A serine at the start of a helix, set between an aspartate and a leucine, is the signature residue of bacterial acyl carrier protein, where it serves as the attachment point for the phosphopantetheine arm. That protein is the target here, and the site runs from the serine along a helix of mixed hydrophobic and acidic side chains to a neighbouring loop and short helix.

The target sequence: MHEKSEKSVNSPENIEQRVTDIIVKQLSVNPEQVTATAGFQTDLKADSLDLVEIIMAFEDEFGIASIPEDKAASMKTVGDAIEFIKANATK

The starting design, a 94-residue minibinder: SEELRRAVQQFVKDNHALIQGTTNKGTGFLLAAIARDGSVSEGDLAEMRRRAQVEIDEIAKNVESPELRRAIKDDMAYNISISVALDVISALNQ

Structure prediction before any mutation:
């Protein structure tokens, strides 16, 4: 029995998909690699320029003002990023 | 303009390896200063930025449009400064 398949804008699953899409585009990885526990550098092999570009894309996509560098450095996994975005997204 | 923004973004993407190389040199310079002196002085930051600017100028030298070339250089300088900061913070937290 199929349930409603559509999600509201800014639902947790919408945020996760939007985060995944940004990461897949920037890093050219398979979506299957983009899991909550996946490390940007350790697992997805992002270098520091990749991280800057991803952070800037998160800011643009989610309407977040400039993310402080110390906070950005502490976001090591995709799950870390999703939690930060859930707490700070304005769109 | 959106066209200008897109052109800058594409240039940075096309030159990713060169820009990361410049970032790596900046990171190494600041980490060496920390290892030597325990901190980064304003003089160290100024020298790191000066060295990066030389490489930024080289990377963008064949961009014909002065408006685009300036926008590219400004964007590279910003990206490098942020990525160096992230690298240094990460290295010190190891």

Every structure and every effect on binding described here is computed, and none is measured. In the starting model, the binder meets the target with its first and third helices. From helix 1, His16, Ile19 and Gln20 gather around the target's serine, Ser48, and its neighbours Asp47 and Leu49. Helix 3, from Asp75 to Ile89, also reaches Ser48 and lies across the target's Val52, Glu53, Met56, Glu69, Ala72 and Ala73. Each variant is made from, and compared with, the best design so far, called the baseline.

Computationally, the binder carrying S83H binds far less favorably than the baseline. The binder's Ser83, on helix 3, sits against the target's Ser48. With histidine there, the binder cannot be placed reliably, so there are no new contacts to read. A reasonable inference is that a ring needs more room than this close approach allows. Ser83 stays.

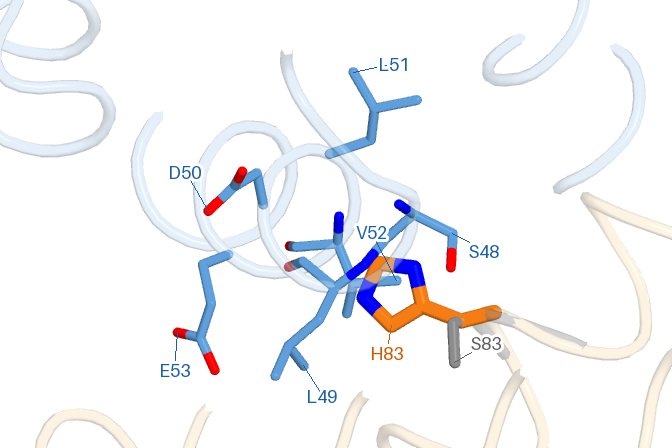
S83H laid onto the baseline's pose, with the old side chain in gray, the new one in orange and target residues Ser48 through Glu53 in blue. These views use one predicted model apiece and draw its polar contacts as dashes; the discussion ignores those that don't recur across predictions.

The variant with I19L and S83N has a predicted grip on the target that is much looser than before. In the baseline, the binder's Ile19 leans on the target's Leu49, while Ser83 meets Ser48; the variant has no dependable modelled arrangement. Asparagine, like histidine, is larger than serine, which fits the idea of crowding. However, leucine branches differently from isoleucine and could also contribute, and neither substitution is kept.

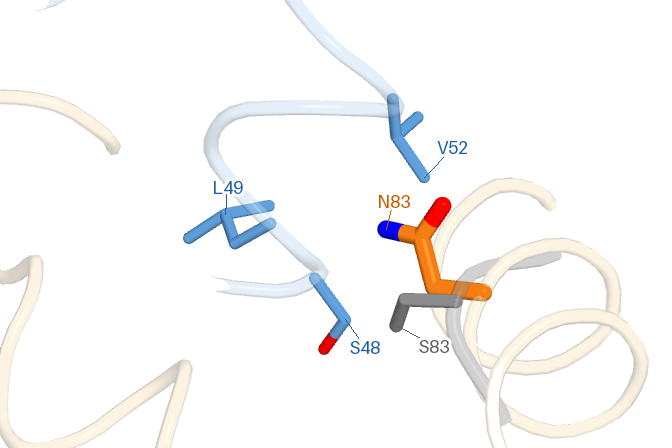
S83N laid onto the baseline's pose, beside the target's Ser48, Leu49 and Val52.

As far as binding the target goes, L86Y is predicted to be detrimental. Leu86, on the binder's third helix, rests against the target's Glu69, Ala72 and Ala73. Alanines offer a low, nonpolar surface that suits a leucine, whereas tyrosine brings a longer, rigid side chain with a polar tip. That mismatch is only a possibility, since the variant's placement is uncertain. The baseline keeps its leucine.

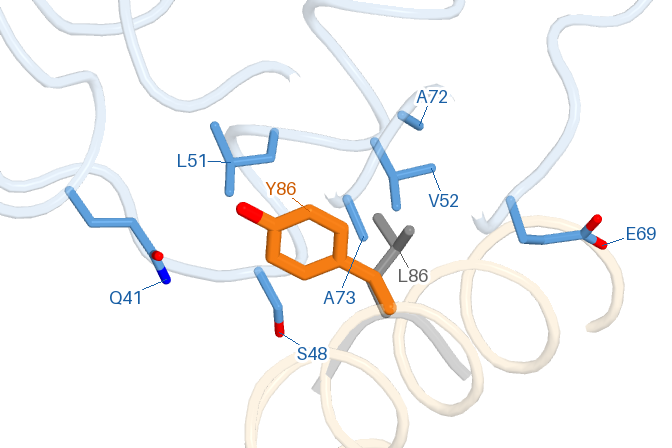
L86Y among target residues including Leu51, Glu69, Ala72 and Ala73.

For I89R, the computed binding is weaker than that of the baseline. The binder's Ile89 lies about a turn beyond Leu86, touching the target's Glu69 and Ala73. An arginine near a glutamate looks attractive on paper, but the prediction gives no trustworthy geometry in which to look for a salt bridge. Compact nonpolar contact may be worth more here than a flexible positive charge, and Ile89 remains.

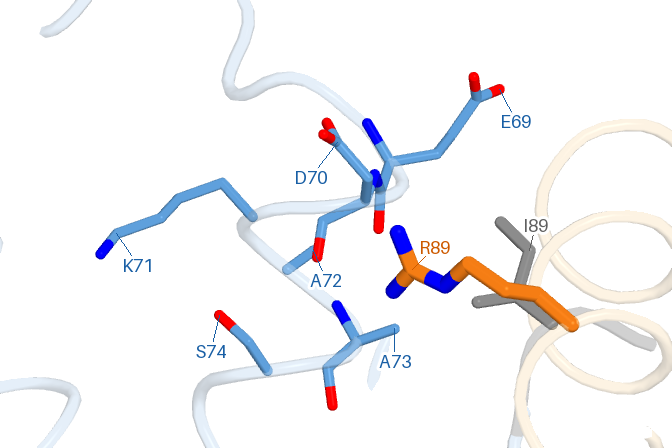
I89R laid onto the baseline's pose, with the target's Glu69 through Ser74.

Combining H16V and T23Y is expected to leave the binder far less able to bind the target. On helix 1, His16 hydrogen-bonds to the target's Asp47 and lies against both Asp47 and Leu49, while Thr23 only grazes the target's Ser48. Valine's side chain cannot make that hydrogen bond, and tyrosine adds considerable bulk. The modelled complex is too uncertain to show which matters more, and both are set aside.

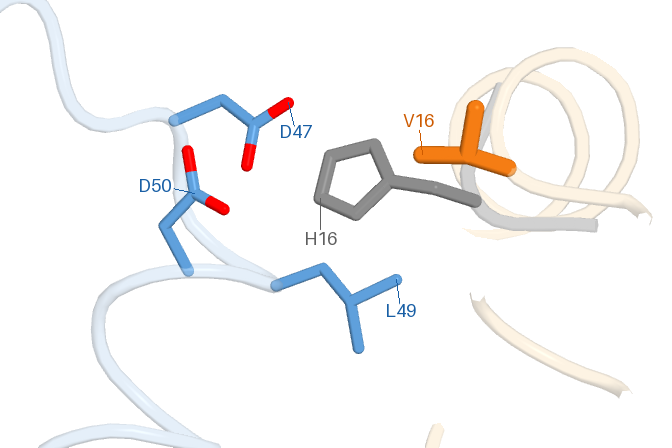
H16V laid onto the baseline's pose, near the target's Asp47, Leu49 and Asp50.

In the computation, the binder carrying I19Y and S83W compares very unfavorably with the baseline. Large aromatic groups replace the side chains that touch the target's Leu49 and Ser48, and no convincing placement emerges. Histidine, asparagine and tryptophan at binder position 83 have now all accompanied large losses. This suggests a tight space, although only histidine is tested alone. The baseline is unchanged.

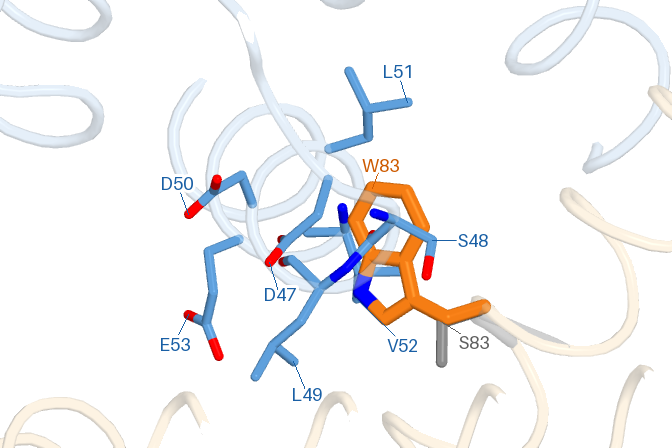
S83W laid onto the baseline's pose, with the target's Asp47 through Glu53.

The H16N variant's modelled grip on the target is far looser than before. This time the binder's His16 is replaced on its own, and that is enough to leave the binding mode unresolved. Asparagine can donate a hydrogen bond, so polarity alone appears insufficient. Histidine probably supplies both the reach to the target's Asp47 and a flat face for Leu49, which neither asparagine nor valine reproduces. His16 is retained.

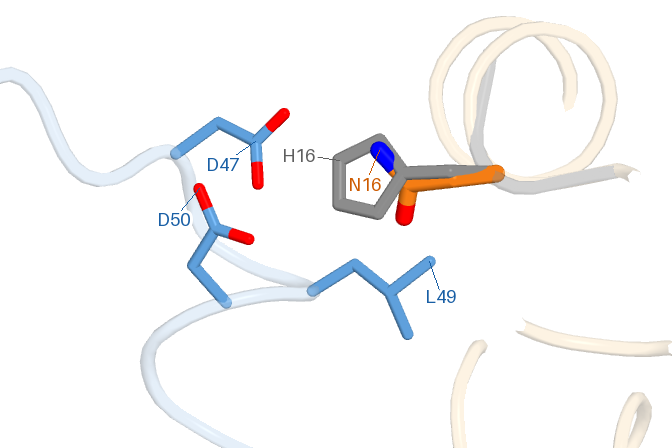
H16N laid onto the baseline's pose, next to the target's Asp47, Leu49 and Asp50.

Where predicted binding is concerned, Q20Y is strongly detrimental. The binder's Gln20 lies along the target's Asp47 and hydrogen-bonds to the Ser48 side chain and the backbone of Ser48 and Leu49. Backbone groups at the start of a helix often lack partners, and a slender amide suits them well. Tyrosine presumably cannot match that geometry, though its own contacts cannot be established. Gln20 stays.

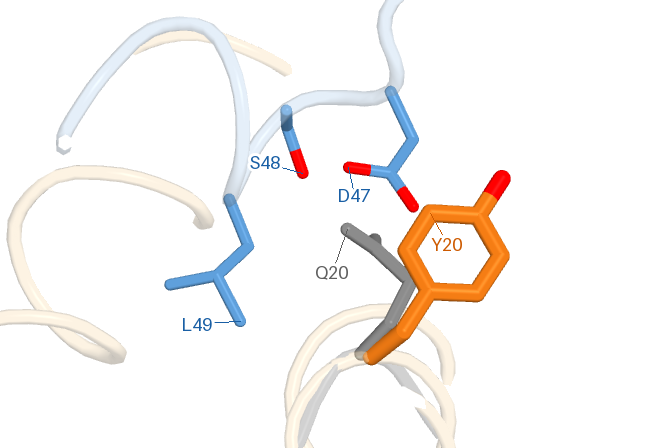
Q20Y laid onto the baseline's pose, facing the target's Asp47, Ser48 and Leu49.

With N79F and D87L together, binding is predicted to be weaker than that of the baseline. On helix 3, Asn79 touches the target's Leu49 and Val52 and hydrogen-bonds to Glu53, while Asp87 hydrogen-bonds to the target's Ser48. Neither replacement can form such bonds, and phenylalanine also takes much more space. Without a reliable structure, lost polar contacts cannot be separated from crowding. The pair is dropped.

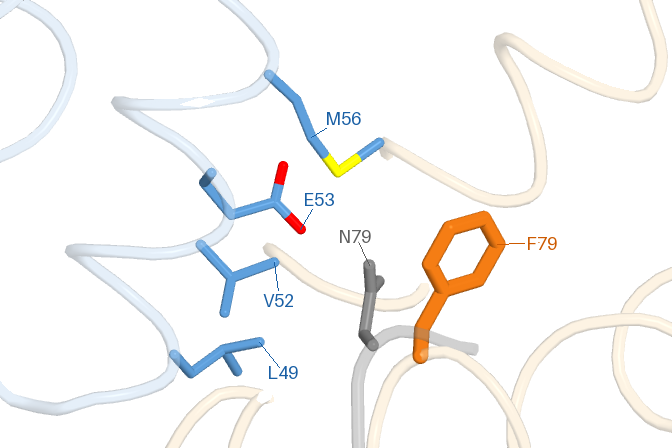
N79F laid onto the baseline's pose, with the target's Leu49, Val52, Glu53 and Met56.

The variant with T23I and N79A is expected to be far better able to bind the target. Where the binder's Thr23 only brushes the target's Ser48, Ile23 settles against Leu49. Ala79 gives up the hydrogen bond to the target's Glu53 and hardly reaches Leu49 and Val52. Contacts also change along helix 1: the binder's Arg5 forms a salt bridge with the target's Asp60, its Val12 meets Glu53, and its Lys13 hydrogen-bonds to the backbone of the target's Lys25. Meanwhile, His16 stops pressing on Asp47, and Gln20 loses its bonds to the Ser48 side chain and Leu49 backbone.

Better hydrophobic cover for Leu49 may explain the gain, as may a smaller residue at position 79 that lets the helices reseat. The latter would also fit the result with phenylalanine, but neither substitution is isolated. Both enter the new baseline.

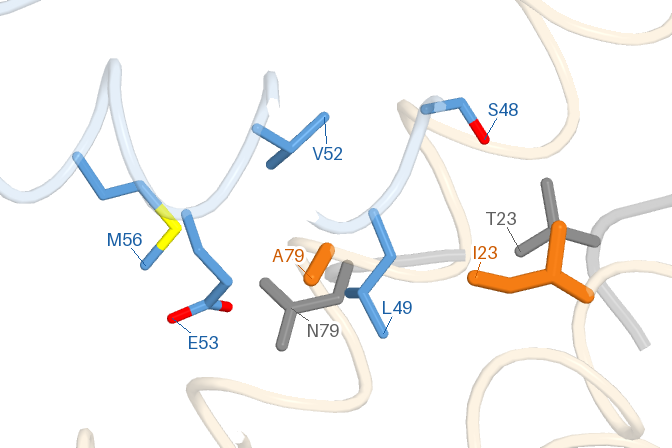
N79A and T23I, with the target's Ser48, Leu49, Val52, Glu53 and Met56.

Computationally, the binder carrying V12I binds comparably to this baseline. The larger side chain on helix 1 keeps contact with the target's Glu53 and extends to Met56. Elsewhere, the binder's Arg6 pairs with the target's Asp60, its Gln9 hydrogen-bonds to the Met56 backbone, and its His16 to Glu53, while the Lys13 bond disappears. These added contacts bring no clear advantage, and they do not explain why. Val12 is kept.

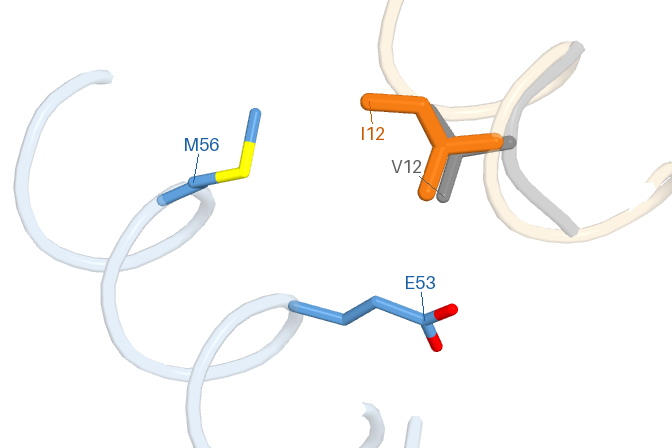
V12I beside the target's Glu53 and Met56, with the baseline binder laid onto the variant's pose.

The I82R variant's predicted grip on the target is much tighter than before. In the baseline, Ile82 on helix 3 rests on the target's Val52. Arginine preserves that contact, lies along Glu69, forms salt bridges with the target's Glu59 and Glu69, and hydrogen-bonds to the backbone of its Ile67. The binder's His16 and Gln20 regain their packing against Asp47 and bond to the Leu49 backbone, respectively, and its Ala85 meets Glu69, while Val12 and Lys13 lose their contacts.

Arginine seems to suit this spot along its whole length, with a hydrocarbon stem for the valine and a charged tip for the acids beyond. The contrast with I89R suggests that a positive charge helps only where the geometry accommodates it. Arg82 joins the baseline.

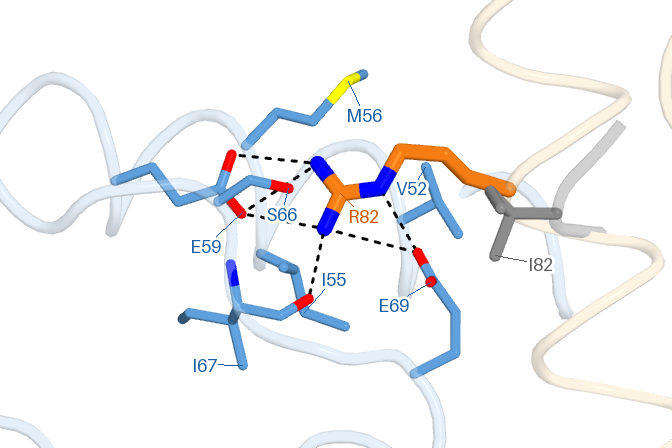
I82R among target residues including Val52, Glu59, Ile67 and Glu69.

As far as modelled binding goes, D87A is neutral. The binder's Asp87 hydrogen-bonds to the target's Ser48, whereas alanine scarcely reaches it. The bond apparently adds little, perhaps because it only repays the cost of drawing a carboxylate partly out of water. With no clear gain, the baseline keeps Asp87.

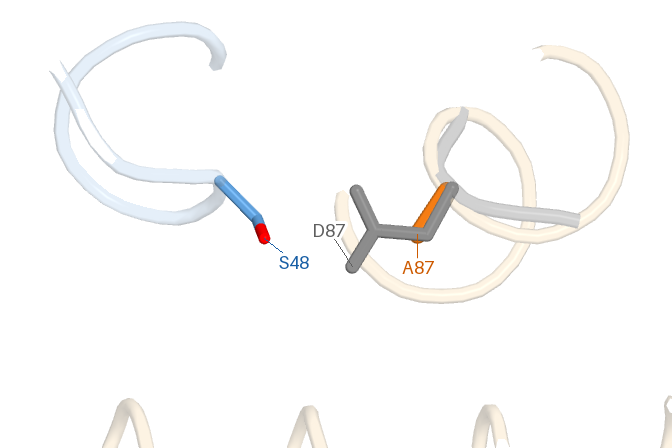
D87A next to the target's Ser48.

For the variant with D75K and D87E, computed binding is stronger than that of the baseline. Asp75, on helix 3, holds a negative charge close to the target's Glu53, and lysine turns that repulsion into a salt bridge. The binder's Glu87 keeps the hydrogen bond to Ser48 and, being longer, also rests against it. The charge reversal is an appealing explanation, but the two substitutions are not tested separately. Both are carried forward.

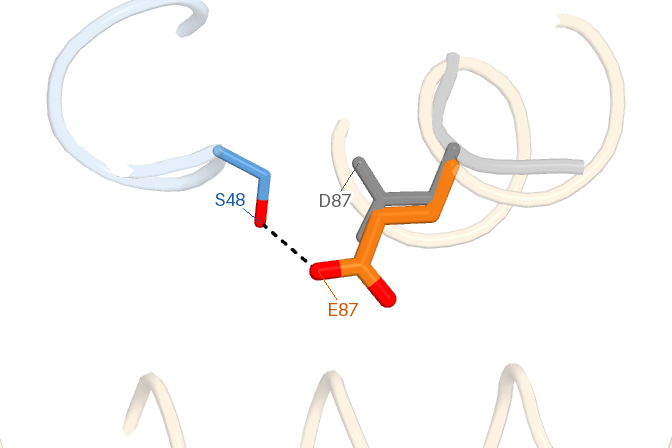
D87E alongside the target's Ser48.

Together, E87F and S90M are predicted to leave the binder less able to bind the target. Phe87 touches the target's Gln41, Ser48 and Leu51 but makes no hydrogen bond, and Met90 lies against the target's Ala73, which Ser90 only skims. The binder's Ser83 trades its packing against Ser48 for a bond to that residue's backbone and contact with Val52, while its Leu86 shifts from Leu51 to Glu69. Since alanine is tolerated at position 87, the missing hydrogen bond is unlikely to be the whole cause; added bulk may disturb the seating of helix 3. Neither substitution is kept.

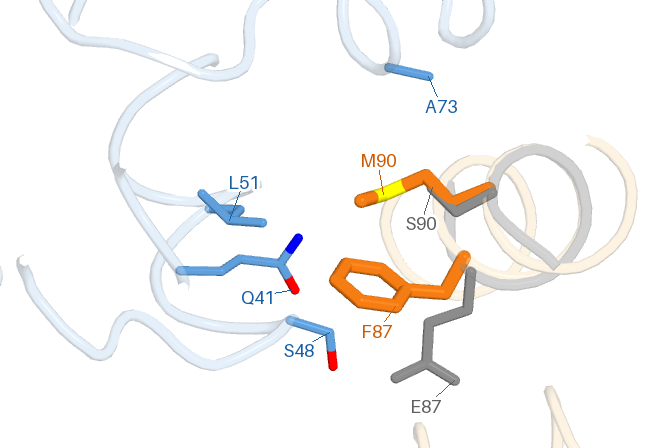
E87F and S90M, with the target's Gln41, Ser48, Leu51 and Ala73.

Computationally, the binder carrying Q20R and A85G binds less favorably than the baseline. Arg20 gains a salt bridge with the target's Asp47 but loses glutamine's hydrogen bonds to Ser48 and the Leu49 backbone. Gly85 surrenders most of alanine's contact with the target's Glu69, and glycine also tends to destabilize helices. Either change could account for the loss, which comes despite a new contact between the binder's Lys75 and the target's Met56. The baseline stands.

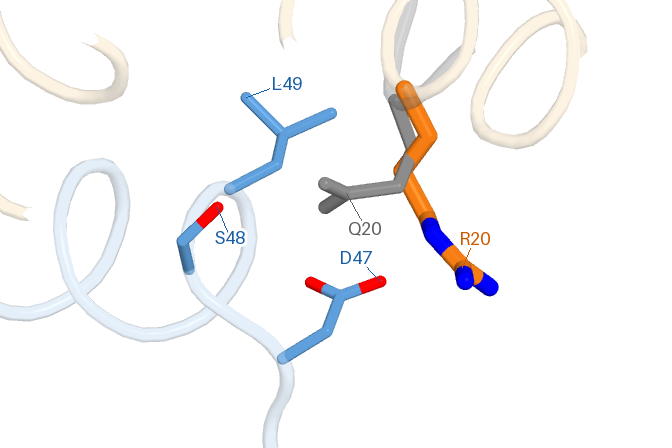
Q20R facing the target's Asp47, Ser48 and Leu49.

The best design overall carries T23I, D75K, N79A, I82R and D87E. It is predicted to bind far better than the starting design, and its interface is modelled with confidence.

Its sequence: SEELRRAVQQFVKDNHALIQGTINKGTGFLLAAIARDGSVSEGDLAEMRRRAQVEIDEIAKNVESPELRRAIKDKMAYAISRSVALEVISALNQ

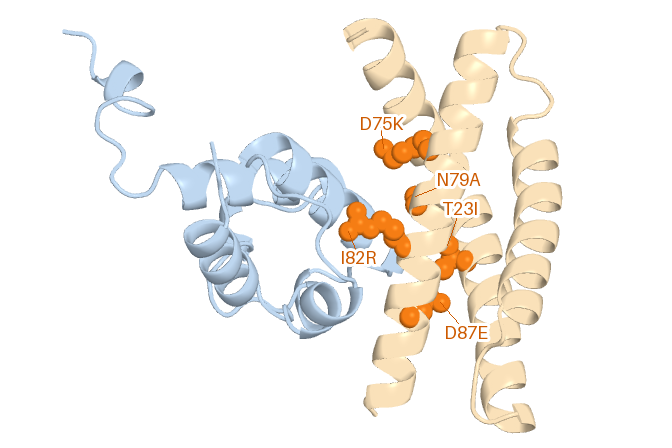
The whole final complex, with the target in pale blue, the binder in pale orange and the side chains that differ from the start as orange spheres.

The predictions favor a binder that surrounds the target's Asp47, Ser48 and Leu49 with well-fitted polar groups and aliphatic cover. On helix 1, that means histidine at 16 and glutamine at 20 for hydrogen bonding, with isoleucines at 19 and 23 against Leu49. On helix 3, they favor arginine at 82, reaching over the target's Val52 to Glu59 and Glu69, which is the clearest gain from a single substitution. Lysine at 75 opposite the target's Glu53 and alanine at 79 are also favored, each on the evidence of a paired change.

The rest of helix 3 does best with a small serine at 83 and nonpolar residues at 85, 86 and 89 against the target's short helix, while Tyr78, never varied, covers the target's Met56. Position 87 accepts alanine, aspartate or glutamate. The predictions argue against replacing the binder's His16 or Gln20, against bulky aromatics at 83 and 86 and probably at 79 and 87, and against adding arginine merely because an acid lies nearby.